Student: How does a small helical binder hold on to a site made mostly of polar loops, rich in arginine, aspartate, asparagine and threonine, with little greasy surface? The target is a bacterial histidine phosphatase family protein.

Target sequence: MLLPLLLAHMFSLGCTTQQFSPEGTTTTVILIRHAERTSDTKLLTPFGKTRAAALPAAVADYDISAIYSPDLARNIDTVKPLAKQRRLKITLVDANPDVELITRRLLNDHPGKTVLWVGNTTNLDRIYADLGGDGEAPTVYGDLFILRVPDRGFSRVSKLVFGD

Starting 79-residue minibinder: PPAPQDRGMPLAEQLESVKRDLEEAARRGEADPLEVKRRAIARAQAQRAQAEAEIARNDSPETRELLKQIKELLNDLQT

Modelled complex:
Amino acid sequence: MLLPLLLAHMFSLGCTTQQFSPEGTTTTVILIRHAERTSDTKLLTPFGKTRAAALPAAVADYDISAIYSPDLARNIDTVKPLAKQRRLKITLVDANPDVELITRRLLNDHPGKTVLWVGNTTNLDRIYADLGGDGEAPTVYGDLFILRVPDRGFSRVSKLVFGD
Amino acid sequence: PPAPQDRGMPLAEQLESVKRDLEEAARRGEADPLEVKRRAIARAQAQRAQAEAEIARNDSPETRELLKQIKELLNDLQT
Repeated sequence: MLLPLLLAHMFSLGCTTQQFSPEGTTTTVILIRHAERTSDTKLLTPFGKTRAAALPAAVADYDISAIYSPDLARNIDTVKPLAKQRRLKITLVDANPDVELITRRLLNDHPGKTVLWVGNTTNLDRIYADLGGDGEAPTVYGDLFILRVPDRGFSRVSKLVFGD
Repeated sequence: PPAPQDRGMPLAEQLESVKRDLEEAARRGEADPLEVKRRAIARAQAQRAQAEAEIARNDSPETRELLKQIKELLNDLQT
């Protein structure tokens, strides 16, 4: 009696529906925010460019199959050093992305592989939650969250940093 | 579809209303700044659709300038 009630209560408290990797796969999703930018031009500051240059080393252990970015210069420029090093094109989406749609693409375009989303505060919290993340989304500059999203059950989250 | 408070309002006034509400929320230190931003994005996206439809019906330099400003606001709200 008590155990079924606790499980139902726990599921009721989870207001968002987690999305899962395709059956038989675990997809690794790397979530970062764009680096520091100016308030006037919205372009990366010199410090933000230095942070962007640190991204390739921070993800050196990952074989990244795709990089996704909204069509915003600050987001694109944050991942340009990585994209150049890995010889990857940056997959652009609308500057104001459909969060549900992009989350589905992150999991389903390259199932069982590693993908990266460079986001904004307005999309990262929902994407992080929908991928099964716990606590605060990676909205601090330099946050490097790595989610291993299974085909069922709980995601695993590693909370790292890129740059200083 | 336009937010309820924006219905019947000229597009230029709708845009200024969103900007004013954002400025007021920032000044007050709203408890949930991200939700304030999300509501403003939803309003501005409806305004974008309205401007695009108006241009298709009756293209004007004034409406094209408003569309540019709406897009700039939407991009700036992506923090």

Tutor: Polar groups give up water when they meet, so each needs a well-placed partner to repay that cost. The structures and binding changes here all come from computation, not measurement. In the starting model, the binder meets the site with its second and third helices and its short C-terminal tail.

Student: Would Asn75Asp, in the binder's third helix, hurt its grip on the target?

Tutor: No, it is predicted to improve it, and the variant becomes the current lead. Asn75 rests against target Leu72 and hydrogen bonds through its backbone to target Arg74. Aspartate gives up the packing, keeps the bond and adds a salt bridge to Arg74. Some packing shifts elsewhere too, but the new charge pair is the likeliest benefit.

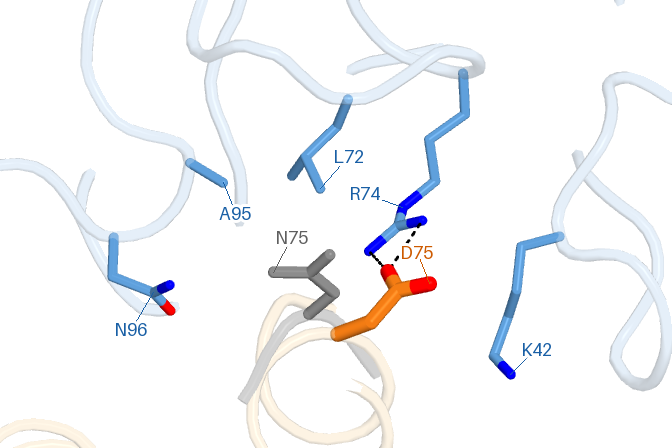
Asn75Asp, with the old side chain in gray, the new one in orange, and target residues including Leu72 and Arg74 in blue. Dashes in these pictures mark polar contacts in a single prediction; a bond that most other predictions lack is treated as absent in the text.

Student: If the Asp75Tyr variant were made, would it lose grip?

Tutor: Yes, its predicted grip loosens sharply, and no reliable bound arrangement emerges. Tyrosine cannot replace the salt bridge to target Arg74, and its ring may be hard to accommodate. Asp75 stays.

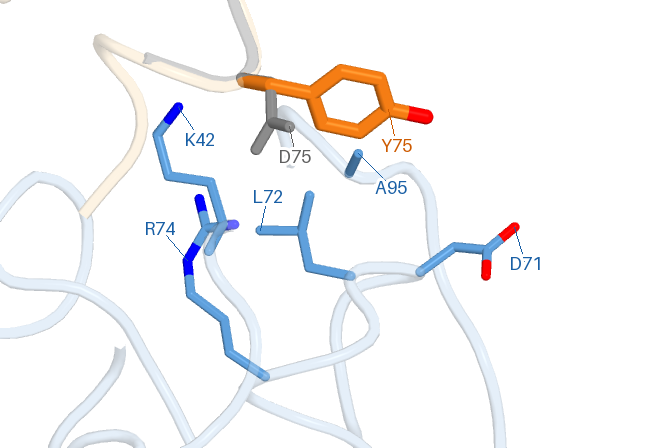
Asp75Tyr laid onto the earlier design's pose, near target Lys42, Leu72 and Arg74.

Student: Rate Arg38Asn+Thr79Ile as positive, negative or null for affinity.

Tutor: Strongly negative, by prediction, so the pair is dropped. In the current lead, Arg38 on the second helix pairs with target Asp125. The terminal Thr79 hydrogen bonds to target Thr121 and, through its backbone, to target Arg33 and His34. The variant cannot be placed with confidence, and this step alone cannot divide the blame.

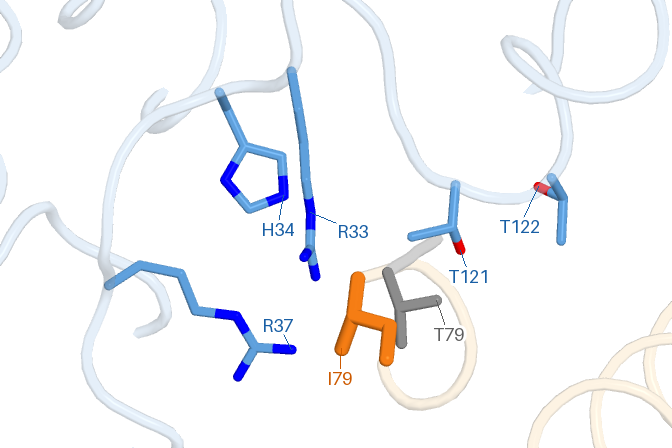
Thr79Ile beside target Arg33, His34 and Thr121.

Student: Would Ile41Arg hurt the binder's grip?

Tutor: Yes, it is expected to weaken binding greatly. Ile41, on the second helix, lies against target Thr122, whose methyl group offers a small nonpolar patch. A long, charged arginine probably suits that spot poorly, though the complex is too uncertain to show how. Isoleucine is retained.

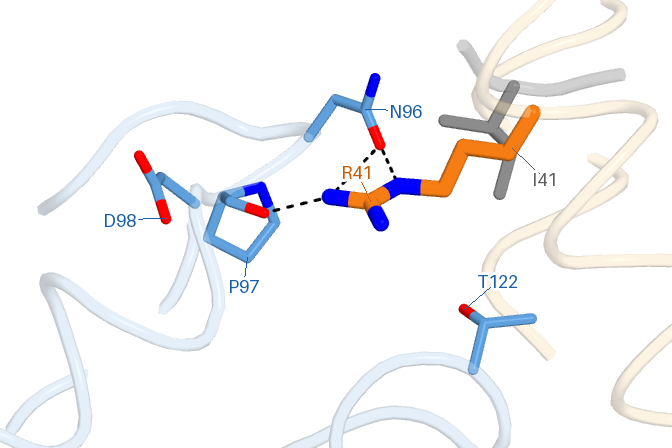
Ile41Arg among target Asn96, Pro97, Asp98 and Thr122.

Student: If Gln45Lys were made, would the binder lose grip?

Tutor: No, its modelled grip tightens, and Lys45 joins Asp75 in the current lead. From the second helix, both glutamine and lysine touch target Asn96 and hydrogen bond to its backbone, so the contacts do not explain the gain. A positive charge may suit a target loop that carries Asp94 and Asp98.

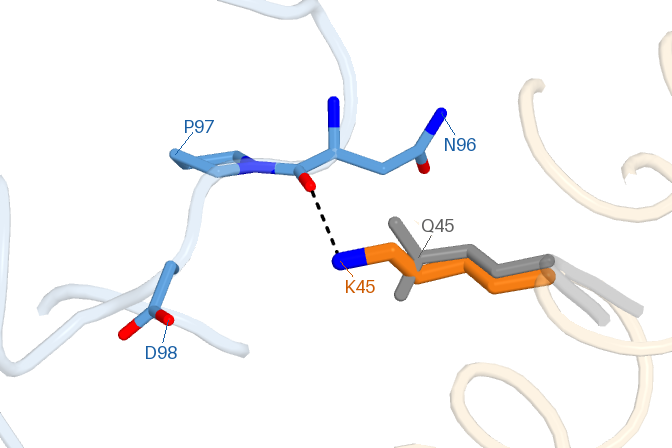
Gln45Lys next to target Asn96, Pro97 and Asp98.

Student: Is Gln78Ile positive, negative or null for affinity?

Tutor: Negative by a wide predicted margin, so it is not kept. Gln78, in the tail, nestles against target Leu72 and Asn120. Its side chain hydrogen bonds to target Thr122, and its backbone to target Arg74 and Asn120. Isoleucine yields no dependable complex, perhaps because a shorter side chain that branches beside the backbone cannot settle into the same space.

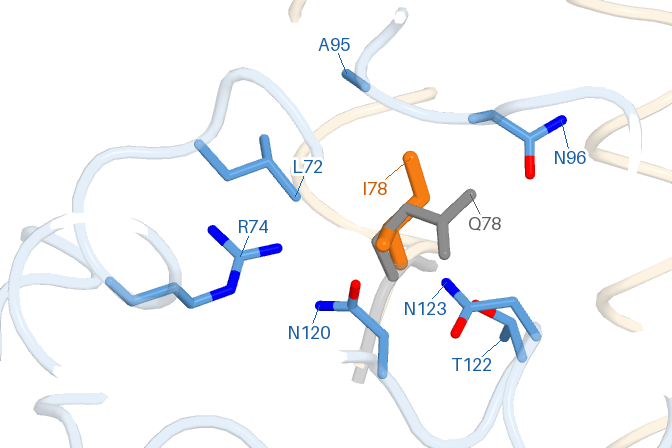
Gln78Ile with target Leu72, Arg74, Asn120 and Thr122.

Student: Would Leu74Tyr weaken the binder's hold?

Tutor: Yes, severely in the model, and Leu74 stays. Both residues touch target Asn96 from the third helix, and tyrosine adds a hydrogen bond to target Asp94. However, binder Lys45 loses its contacts with Asn96, and binder Asp75 trades its salt bridge with target Arg74 for packing against Leu72. The larger ring seems to gain its bond by unsettling more valuable ones.

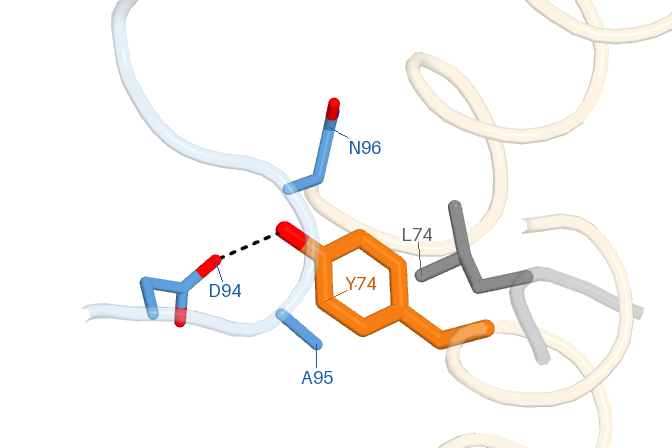
Leu74Tyr beside target Asp94, Ala95 and Asn96.

Student: If Gln78Thr+Thr79Glu were made, would it lose grip?

Tutor: Yes, its grip is expected to loosen, so the tail stays as it is. The backbone bonds to target Arg74, Arg33 and His34 survive, and Thr78 gains a hydrogen bond to target Asn96. But position 78 loses its contact with target Leu72 and its bonds to Asn120 and Thr122, while Glu79 lacks the bond to target Thr121. Either mutation could be responsible.

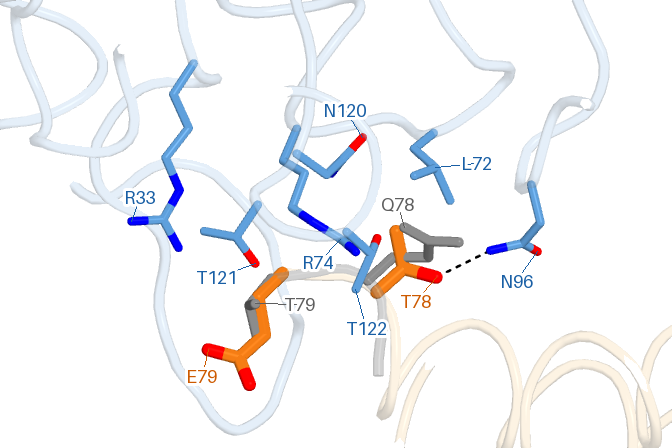
Gln78Thr+Thr79Glu with target Arg33, Arg74, Asn96, Asn120 and Thr121.

Student: How would you rate Arg38Asn alone for affinity?

Tutor: Null, most likely, on this prediction, and the current lead keeps arginine. Asparagine only grazes target Thr122 and loses the salt bridge to target Asp125, but it also removes a positive charge near target Arg126. Those effects may cancel. This points to Thr79Ile as the trouble in the earlier pair, although that design lacks Lys45.

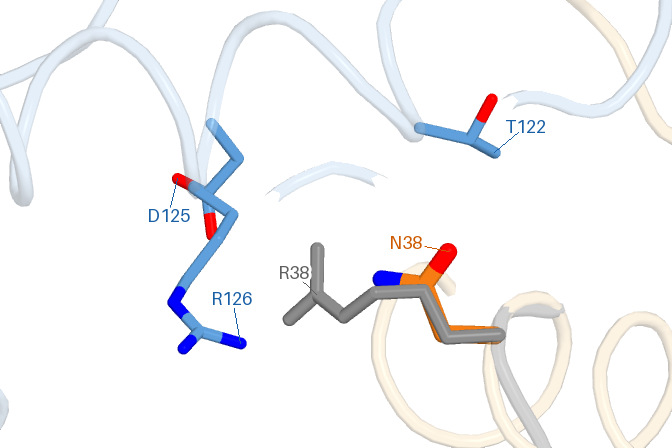
Arg38Asn near target Thr122, Asp125 and Arg126.

Student: Would Arg27Ala hurt the grip?

Tutor: No, predicted binding holds steady. Position 27 is on the binder's first helix, where neither side chain makes lasting contact with the target. The mutation is not carried forward.

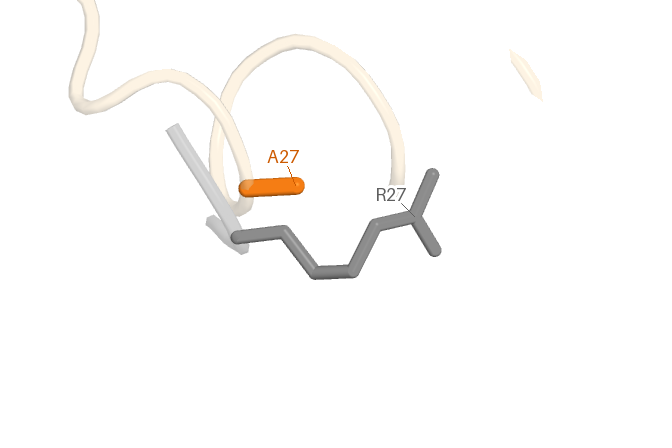
Arg27Ala, with no target residue close enough to be drawn.

Student: If Lys45Gln+Asp76Tyr were made, would the binder lose grip?

Tutor: Yes, the computed loss is large, with no trustworthy docking, and both are discarded. Lys45 bonds to the backbone of target Asn96, and Asp76, on the third helix, forms a salt bridge with target Lys42. Restoring Gln45 alone simply recreates an earlier lead that does dock, so the collapse points to Asp76Tyr, plausibly through lost charge pairing or added bulk.

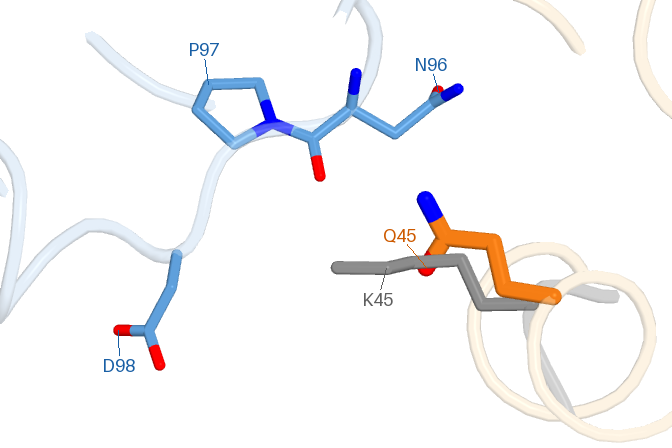
Lys45Gln laid onto the earlier design's pose, near target Asn96, Pro97 and Asp98.

Student: Rate Thr79Gln for affinity.

Tutor: Strongly negative in the prediction, so threonine remains. Glutamine keeps the backbone bond to target Arg33 but loses the one to His34, and its link to target Thr121 now runs from backbone to backbone. Polarity alone seems insufficient here, and the longer side chain may shift the end of the chain.

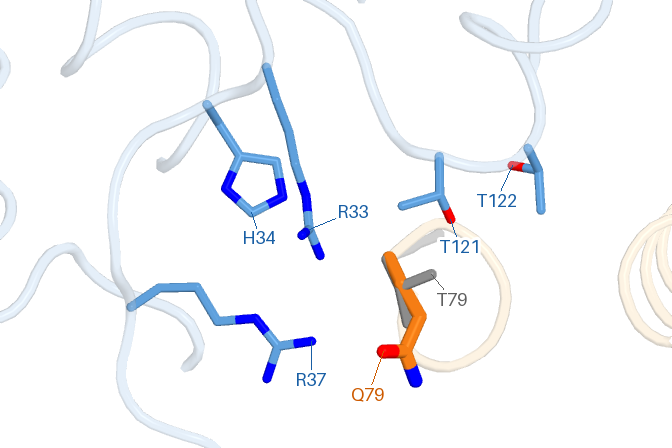
Thr79Gln beside target Arg33, His34 and Thr121.

Student: Would Asp75Gln hurt the binder's grip?

Tutor: Yes, it is predicted to weaken binding, and Asp75 stays. Glutamine behaves like the original asparagine, touching target Leu72 and keeping the backbone bond to target Arg74 without a salt bridge. New contacts from binder Leu74 and Gln78 to target Asn96 do not make up the difference. With both neutral amides trailing aspartate, the charge probably matters.

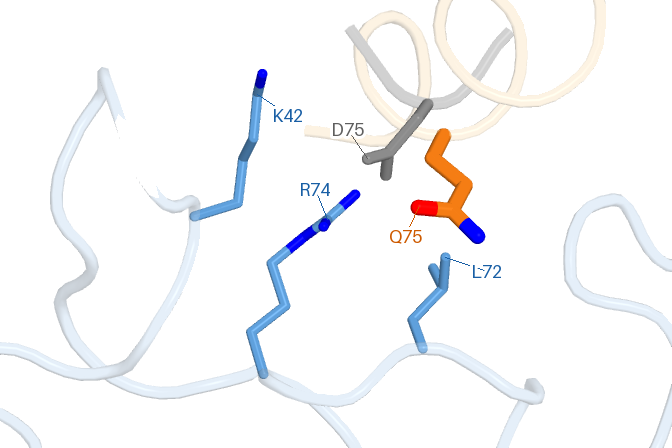
Asp75Gln with target Lys42, Leu72 and Arg74.

Student: If Thr79His were made, would it lose grip?

Tutor: Yes, its modelled grip loosens drastically, and it is set aside. No convincing bound structure remains to show threonine's links to target Arg33, His34 and Thr121 being replaced. Like the other substitutes at this position, histidine is larger than threonine, which suggests limited room.

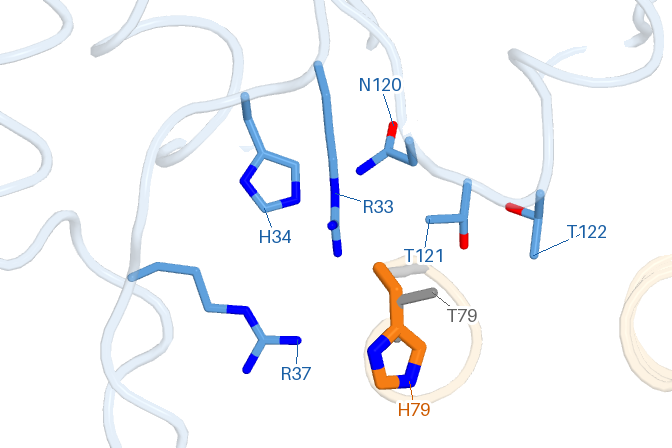
Thr79His among target Arg33, His34, Arg37 and Thr121.

Student: Is Arg48Asn positive, negative or null?

Tutor: Null is the expectation for affinity. In the current lead, Arg48 on the second helix only brushes target Asp94 and Asn96, and asparagine makes no persistent contact. There seems to be little to lose or gain, and Arg48 is kept.

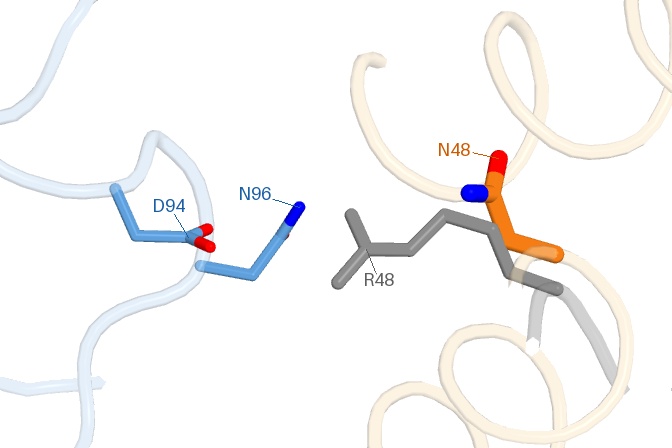
Arg48Asn near target Asp94 and Asn96.

Student: Would Gln78Met hurt the grip?

Tutor: No, binding is predicted to stay about the same, so the current lead keeps glutamine. Methionine preserves the packing against target Leu72 and Asn120 and the backbone bonds to Arg74 and Asn120. It loses the hydrogen bond to target Thr122 but gains contact with Asn96. A long side chain with no early branch may matter more than the amide.

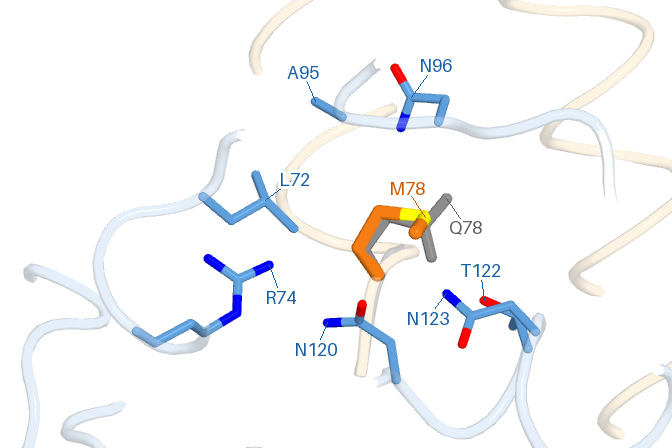
Gln78Met with target Leu72, Arg74, Asn96 and Asn120.

Student: If Gln78Asn were made, would the binder lose grip?

Tutor: Yes, its computed grip loosens, and Gln78 stays. Asparagine still reaches target Leu72, Arg74 and Thr122 and adds a hydrogen bond to Asn96, but it loses both the packing and the backbone bond with target Asn120. It is the same amide one carbon shorter, which supports the idea that reach matters.

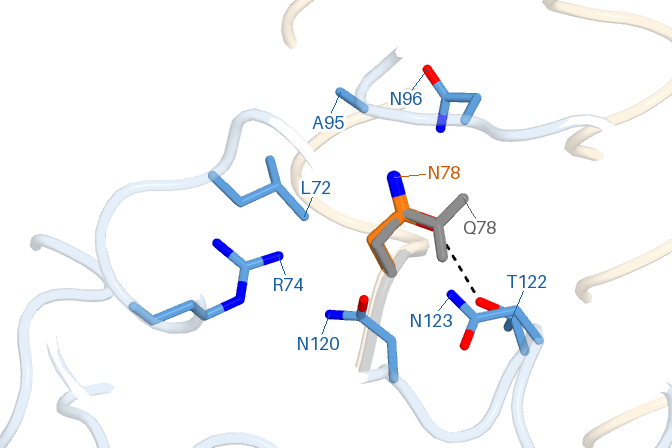
Gln78Asn with target Leu72, Asn96, Asn120 and Thr122.

Student: Rate Ala12Pro+Ala46Pro as positive, negative or null for affinity.

Tutor: Positive, the model predicts, and both enter the current lead. Position 12 is in the binder's first helix and position 46 in its second, and neither keeps contact with the target before or after. Binder Arg38 gains packing against target Thr122, but the contacts offer no clear explanation. Proline restricts the backbone and often bends a helix, so the effect may be indirect. Neither mutation can be credited alone.

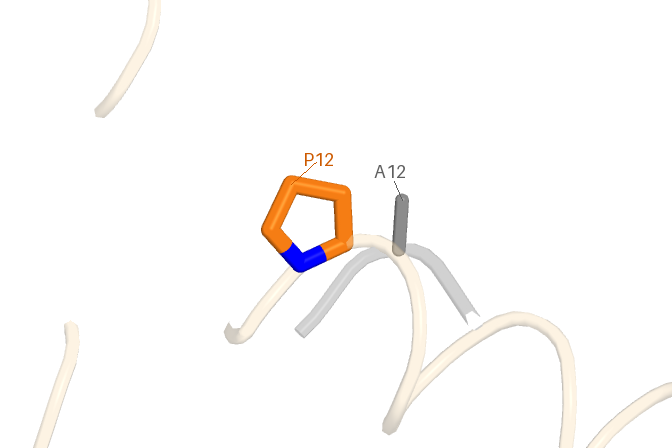
Ala12Pro, with no target residue close enough to be drawn.

Student: Which design comes out best overall?

Tutor: That one, carrying Ala12Pro+Gln45Lys+Ala46Pro+Asn75Asp. It is predicted to bind far better than the start, with a confidently modelled interface. In that complex, binder Arg48 also forms a salt bridge with target Asp94 and a hydrogen bond with Asn96.

Final sequence: PPAPQDRGMPLPEQLESVKRDLEEAARRGEADPLEVKRRAIARAKPQRAQAEAEIARNDSPETRELLKQIKELLDDLQT

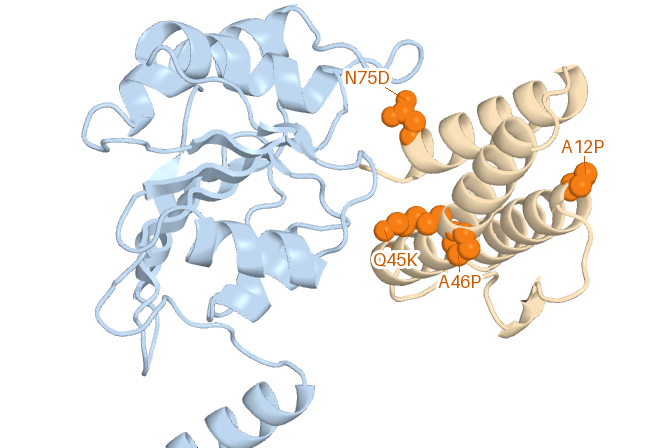
The whole final complex, with the target in pale blue, the binder in pale orange and the side chains that differ from the start as orange spheres.

Student: So what does this target want from a binder?

Tutor: The predictions favor aspartates at binder positions 75 and 76, facing target Arg74 and Lys42, and lysine at 45 against target Asn96. They favor a tail whose backbone can bond to target Arg74, Arg33 and His34, with a long, flexible glutamine or methionine at 78 and a small, hydroxyl-bearing threonine at 79. Aliphatic Ile41 and Leu74 supply packing against target Thr122 and Asn96. Binder Leu34 and Lys37 also touch the site but are untested, while Arg38 and Arg48 each tolerate asparagine.

The predictions disfavor tyrosine at 74, 75 or 76, a neutral amide at 75, arginine at 41, shorter side chains at 78 and larger ones at 79. At this polar site, an added hydrogen bond appears to be a poor trade when it disturbs the existing charge pairs or the seating of the tail.